# Side-chain changes in a minibinder against a CGCGG family RiPP protein

The target was a CGCGG family rSAM-modified RiPP protein from Bacilli: MGNWSANLETEEYAADRNLILNDSVEAILETNPGNFVNLAVSEAHGNPDAYLVPFLEERFGTSIRIQFIDQCGCGGYVYRVFRQSAAM

The starting design was a 90-residue minibinder: MSEAEVRVLVSKLIRELVKEISKRRGPESPSYIRAILKSIEPLSDDTYRISIRLIEVDSNGREEIHNITEDVSAADISDYSWRLLLRRFQ

Folding the sequences together gives this model.
């Protein structure tokens, strides 16, 4: 995939934080190096800064860069995850 | 098909819908896209009315909202029904 958005805020994600973690990993792996995916994440498990960001950074290290985009009271949290295009 | 199974399939349908919209936008992609499942209403033994709010947000934070309501069979939900929802969006 080039640049795209992954919706992780439907009811099944609100009920299961592990599903958010697993599907975030899958979305990043589906994203072409040099592109990004926006993760729209359910607010049901609190701020994803506490659990999602550390998990993804541990899993992917420097192959990704994570940017917080928006915190909307009506819909939760949006994170942009850049997948790096070159190994250094 | 149980109510729980329907909800799982609808969640996958929404994810594929957002993914396909992202692909179609290409260079004109909004900053991000959100989708909110508003309701799943059983109409008969095998037919459901699905209501979805799609929100496209540009780099300035401007929202464009698309409300989609579609009557679908359980088979449509499990196979290629996201193409039917895209027809309504277009």
């Amino acid at each position: 995939m080039g640049n795209w958005s992954a919706n992780l805020e439907t009811e099944e994600y609100a009920a299961d934080r592990n599903l958010i973690l697993n599907d975030s990993v899958e979305a990043i792996l589906e994203t072409n190096p040099g592109n990004f995916v926006n993760l729209a994440v359910s607010e049901a498990h609190g701020n994803p800064d506490a659990y999602l960001v550390p998990f993804l950074e541990e899993r992917f290290g420097t192959s990704i860069r994570i940017q917080f985009i928006d915190q909307c009271g009506c819909g939760g949290y949006v994170y942009r995850v850049f997948r790096q295009s070159a190994a250094m | 098909m149980s109510e729980a199974e329907v909800r799982v399939l609808v969640s996958k349908l929404i994810r594929e819908l957002v993914k396909e919209i992202s692909k179609r936008r290409g260079p004109e992609s909004p900053s991000y896209i959100r989708a909110i499942l508003k309701s799943i209403e059983p109409l008969s033994d095998d037919t459901y009315r699905i209501s979805i709010r799609l929100i496209e947000v540009d780099s300035n934070g401007r929202e464009e909202i698309h409300n989609i309501t579609e009557d679908v069979s359980a088979a449509d939900i499990s196979d290629y029904s996201w193409r039917l929802l895209l027809r309504r969006f277009q």

The site combined the target's N-terminal segment with neighbouring helix and strand surfaces. The binder's first helix lay along target residues Met1, Trp4, Ser5 and Thr10, pairing basic side chains with target Glu11, Asp23 and Glu30. The following loop reached target Asn38 and Arg80, and the backbone of the binder's first strand hydrogen-bonded to target Ser5 and Asn7.

All structures and binding outcomes here were computed, and none was measured. Each step changed the incumbent, the best design up to that point.

## 1. K12R, Y32R and D76E

Binder Tyr32, on the first strand, rested against target Asn38, Ile69, Asp70 and Val78 and hydrogen-bonded to Asp70. The binder's helical residues Lys12 and Asp76 had no stable contacts. The predicted effect was strongly negative, and the starting design was kept.

The variant could not be placed reliably on the target. Arginine may fit the partly nonpolar patch less well than an aromatic ring, although that change was not isolated.

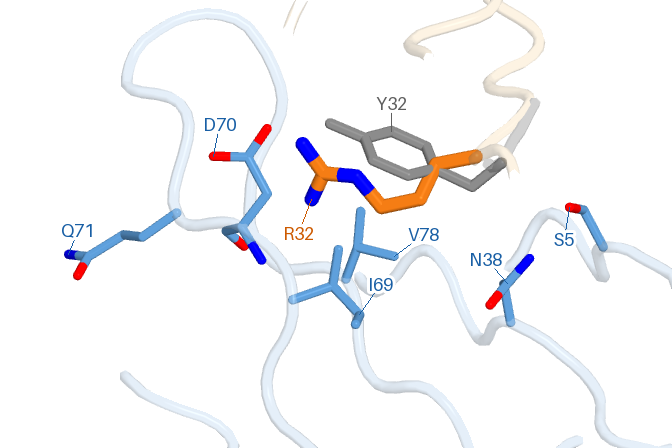
Y32R overlaid on the earlier pose, with the old side chain gray, the new one orange, and target residues including Asn38, Ile69, Asp70 and Val78 blue. Only one of the repeated predictions is pictured each time, with dashes for its possible hydrogen bonds; the text counts only contacts that most of the models share.

## 2. I14L and K19R

In the binder's first helix, Ile14 touched target Thr10, while Lys19 lay against target Met1 and Trp4 and formed a salt bridge with Glu30. The variant was predicted to bind more weakly and was set aside.

No dependable binding mode emerged. Both changes preserved chemical character, which suggested a problem of shape at one position or both.

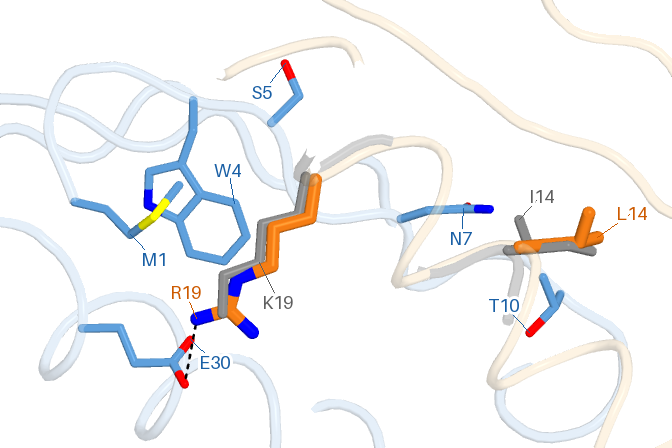
K19R and I14L with target Met1, Trp4, Thr10 and Glu30.

## 3. S22H and A35S

Binder Ser22, in the first helix, touched target Trp4 and hydrogen-bonded to the backbone of Ser5. On the binder's first strand, Ala35 bonded through its backbone to target Asn7. The predicted effect was negative, so the incumbent stood.

The variant's position was uncertain. Both replacements added bulk, possibly where the chains approached too closely to admit it.

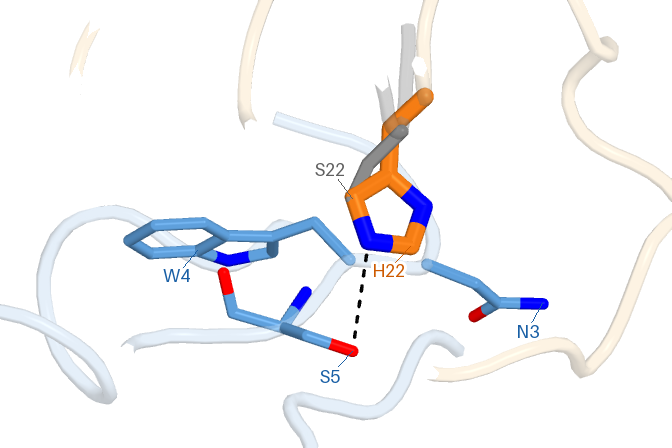
S22H beside target Asn3, Trp4 and Ser5.

## 4. P27E and S31G

Both changes fell in the binder's loop, where Pro27 had no lasting contact and Ser31 hydrogen-bonded to target Asn38 and Arg80. This design was predicted to bind more tightly and became the incumbent.

Glu27 lay against target Asn3 and Trp4, bonding to Asn3 through its backbone and to Ser5 and Asn38 through its side chain. Gly31 lost serine's side-chain bond to target Arg80 but kept the backbone bonds. Elsewhere, binder Pro30 gained a backbone bond to that arginine, and binder Arg15 lost its salt bridge with target Asp23. A more flexible loop may have settled closer to the target.

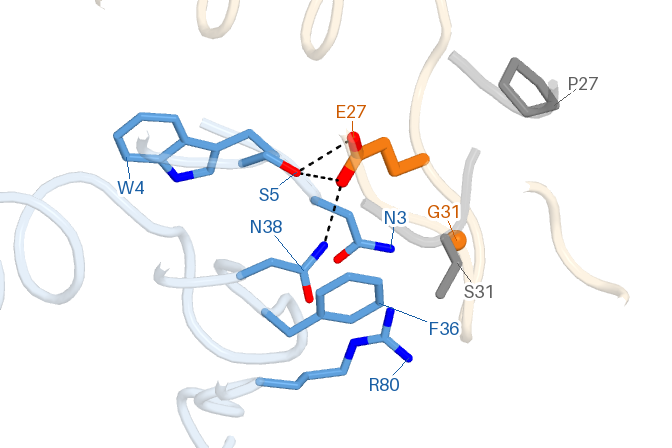
S31G and P27E with target Asn3, Trp4, Ser5, Asn38 and Arg80.

## 5. R34K and I36M

On the binder's first strand, Arg34 paired with target Glu9 and touched Cys72, while Ile36 touched target Cys74. Predicted binding was much weaker, and both changes were dropped.

No trustworthy complex was obtained. Lysine keeps the charge but lacks arginine's reach and broad hydrogen-bonding group, and methionine lacks the branching that favors strands. Either difference could have mattered.

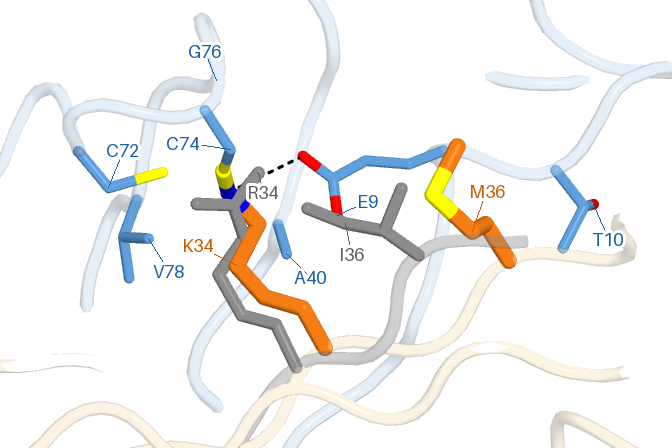
R34K and I36M near target Glu9, Cys72 and Cys74.

## 6. S11R and E27D

Binder Ser11, in the first helix, touched target Thr10 and hydrogen-bonded to Glu12; binder Glu27 engaged target Asn3, Trp4, Ser5 and Asn38. The pair had a negative predicted effect and was not retained.

The binder shifted. Arg11 reached target Tyr13 and Leu19 and paired with Asp23, while the shorter Asp27 merely touched target Asn3. Binder Arg15 exchanged target Glu12 for Glu30, and binder Arg7 lost target Glu11. The new salt bridges apparently did not repay the contacts given up.

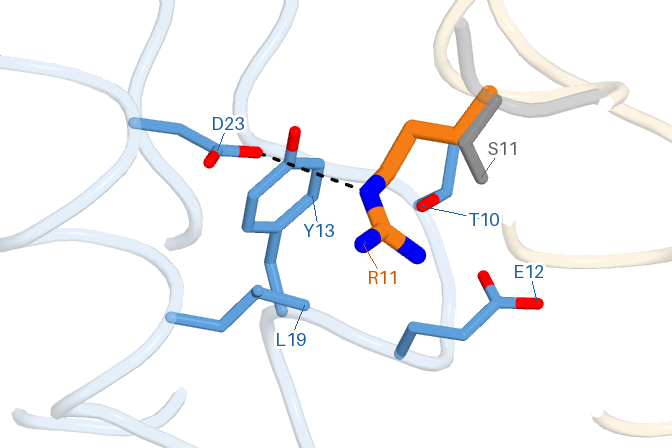
S11R with target Thr10, Glu12, Tyr13, Leu19 and Asp23, the old binder overlaid on the new pose.

## 7. K19H, E28K and R34A

Binder Lys19 and Arg34 formed salt bridges with target Glu30 and Glu9, respectively, and Glu28 in the binder's loop only grazed target Phe36. The variant was predicted to bind far more weakly, leaving the incumbent in place.

Its contacts could not be assigned with confidence. Removing positive charges from opposite the target's glutamates was a plausible cause.

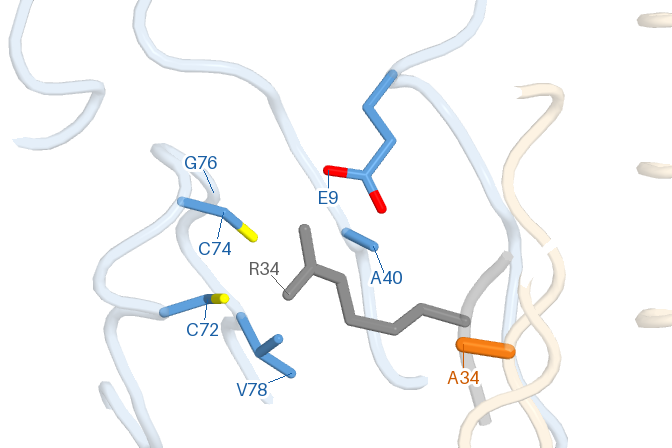
R34A overlaid on the earlier pose, near target Glu9, Cys72 and Cys74.

## 8. E27A, P30F and Y32R

Binder Glu27 contacted the target's N-terminal segment, the backbone of binder Pro30 bonded to target Arg80, and binder Tyr32 covered target Ile69 and Val78. The predicted effect was strongly negative, and nothing was carried forward.

No convincing arrangement was found. The recurrence of Y32R cast suspicion on the loss of the ring, though the loop changes may have contributed.

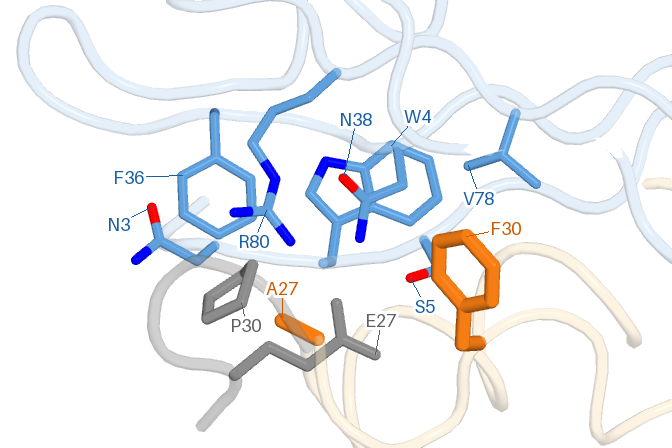
E27A and P30F with target Asn3, Trp4, Phe36 and Arg80.

## 9. I14L, P30M and I36K

Binder Ile14 and Ile36 touched target Thr10 and Cys74, respectively, while Pro30 offered only its backbone bond to target Arg80. Together the changes had a positive predicted effect, and all three entered the incumbent.

Leu14 still touched target Thr10. Met30 kept the backbone bond and added contact with target Phe36, whose ring suits a flexible, nonpolar partner. Lys36 formed a salt bridge with target Glu9, and the binder's loop gained backbone bonds to target Asn3 and Asn35. These additions probably explained the gain. Since I14L was tolerated here, K19R became the likelier liability in step 2.

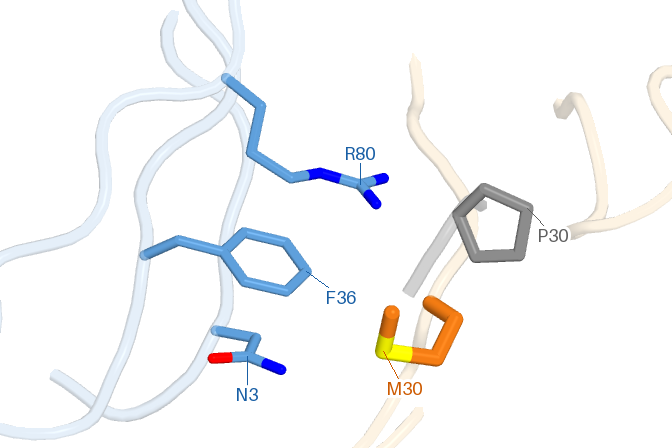
P30M with target Asn3, Phe36 and Arg80.

## 10. M30K and Y32R

Binder Met30 lay against target Phe36, and Tyr32 still contacted target Asn38, Ile69, Asp70 and Val78. Much weaker binding was predicted, so the variant was discarded.

As with the earlier Y32R designs, its placement was unreliable. Two positive charges near target Arg80 may have been poor substitutes for nonpolar packing.

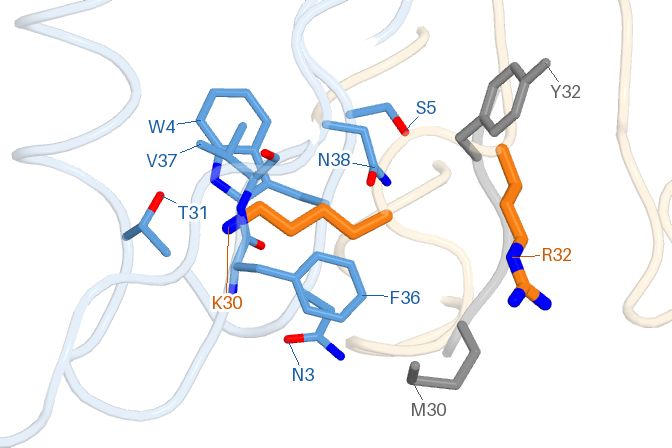
Y32R and M30K overlaid on the earlier pose, with target Trp4, Phe36 and Asn38.

## 11. L14Y and E63A

Binder Leu14 touched target Thr10, whereas Glu63, on the binder's third strand, had no consistent partner. The predicted effect was large and negative, and the incumbent remained.

The model gave no clear binding geometry. A space that accepted isoleucine or leucine may have been too small for tyrosine, though a role for E63A could not be excluded.

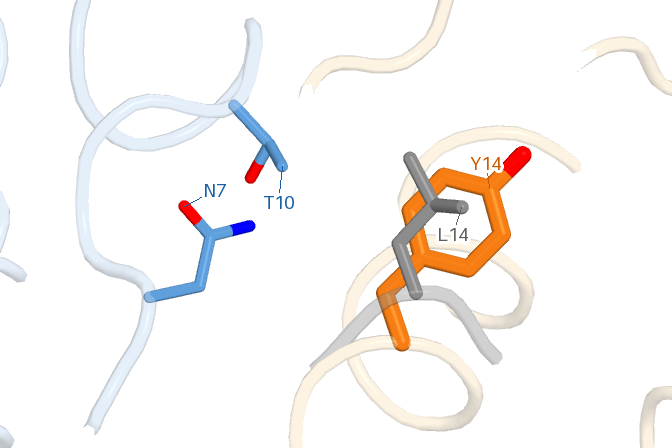
L14Y beside target Asn7 and Thr10.

## 12. E27P, S29R and G31T

These binder loop residues all made backbone hydrogen bonds: Glu27 to target Asn3 and Asn35, Ser29 to target Asn3, and Gly31 to target Asn38 and Arg80. The design was predicted to bind far more weakly and was rejected.

Pro27 only touched target Asn3, Arg29 had no regular contact, and Thr31 bonded to target Asn38 alone. Proline lacks an amide hydrogen and threonine is more constrained than glycine, so the loop probably could no longer present its backbone as well.

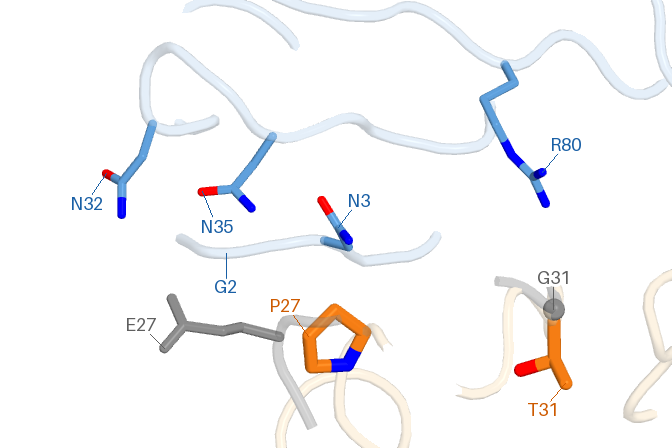
E27P and G31T with target Gly2, Asn3, Asn35 and Arg80.

## 13. G31L and Y32F

Binder Gly31 bonded to target Asn38 and Arg80, and its neighbour Tyr32 to target Asp70. The predicted effect was strongly negative; neither change was kept.

The complex was too uncertain to interpret. Phenylalanine retains the ring but has no hydroxyl to offer target Asp70, and leucine may have crowded a position that had accepted serine and glycine.

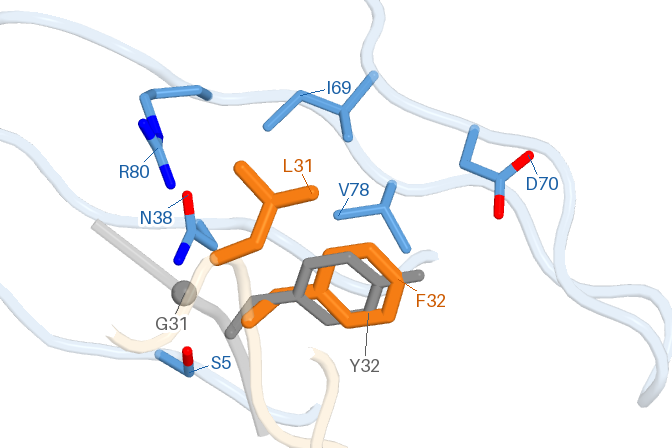
Y32F and G31L with target Asn38, Ile69, Asp70, Val78 and Arg80.

## 14. K12R and V18T

In the binder's first helix, Lys12 made no sustained contact, and Val18 rested against target Ser5 and Asn7. The variant was predicted to bind more tightly and replaced the incumbent.

Thr18 hydrogen-bonded to the backbone of target Ser5, Arg12 remained without a partner, and binder Arg15 lost contact with target Asn7. Threonine resembles valine in shape but adds a hydroxyl suited to this polar surface, making V18T the likelier contributor, although it was not tested alone.

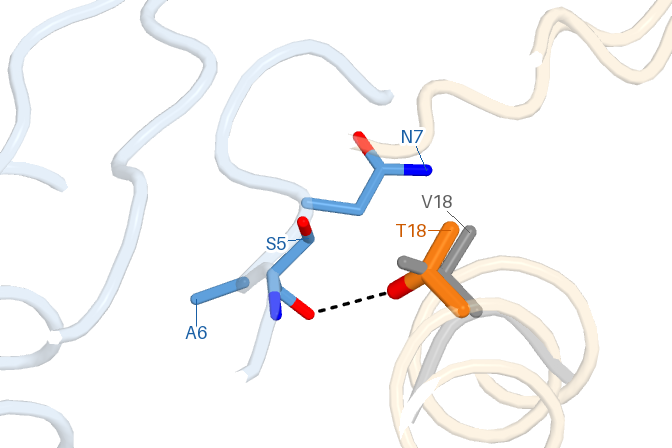
V18T beside target Ser5, Ala6 and Asn7.

## 15. S11H, T18N and G31V

Binder Ser11 hydrogen-bonded to target Glu12, Thr18 to target Ser5, and Gly31 to target Asn38 and Arg80. A strongly negative effect was predicted, and the incumbent was retained.

No credible pose resulted. Like the earlier enlargements at binder positions 11 and 31, this suggested that both sites favored small residues.

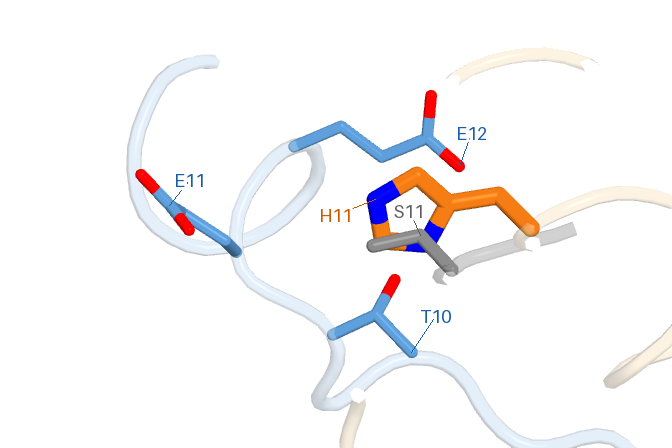
S11H beside target Thr10, Glu11 and Glu12.

## 16. K19M and I33L

Binder Lys19 lay against target Met1 and Trp4 and paired with Glu30, while the backbone of binder Ile33 bonded to target Ser5. The variant was predicted to bind much more weakly and was not adopted.

Met19 preserved the packing but lost the salt bridge. Leu33 kept its bond, whereas binder Glu27 lost part of its backbone bonding to target Asn3 and its bond to Asn35. The missing charge was a likely cause, though I33L might have disturbed the nearby loop.

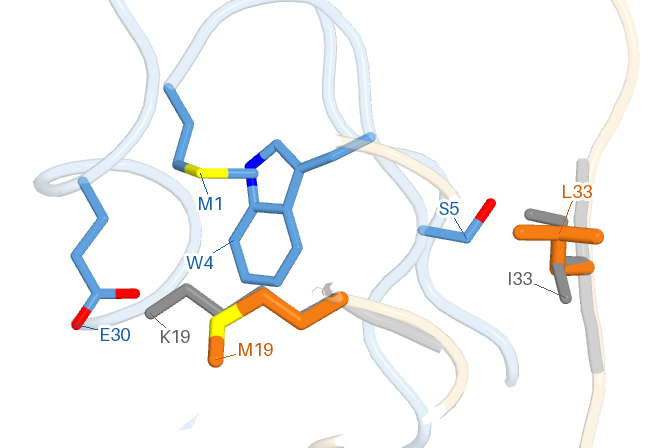
K19M and I33L with target Met1, Trp4, Ser5 and Glu30.

## The resulting design and the target's preferences

The best design, from step 14, carried K12R, I14L, V18T, P27E, P30M, S31G and I36K, and was predicted to bind far more tightly than the start.

Its sequence was: MSEAEVRVLVSRLLRELTKEISKRRGEESMGYIRAKLKSIEPLSDDTYRISIRLIEVDSNGREEIHNITEDVSAADISDYSWRLLLRRFQ

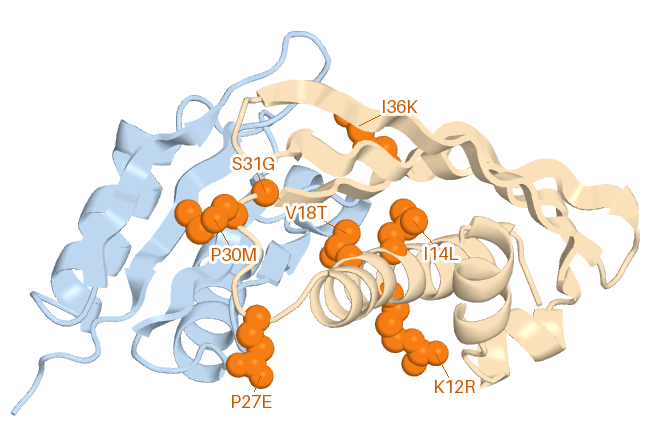
The final complex, with the target pale blue, the binder pale orange, and side chains differing from the start as orange spheres.

The predictions favored a helix, loop and strand acting together. Basic binder residues met the target's acids: Arg7 with Glu11, Arg15 with Glu12, Lys19 with Glu30, and Arg34 with Glu9. The salt bridge from binder Lys36 did not persist in the final model. Along the binder's helix, small hydroxyl-bearing residues were preferred at 11, 18 and 22, with an aliphatic residue at 14.

In the binder's loop, the favored combination was Glu27, Ser29, Met30 and Gly31, which offered backbone hydrogen bonds and nonpolar contact with target Phe36. On its strand, Tyr32 supplied a ring for target Ile69 and Val78 and a hydroxyl for Asp70, while binder positions 33 and 35 bonded through their backbones.

The predictions disfavored designs that replaced binder Lys19, Tyr32 or Arg34, even conservatively, or placed bulky residues at 11, 22 or 31 or tyrosine at 14. Because every step combined changes, these single-position preferences remained inferences.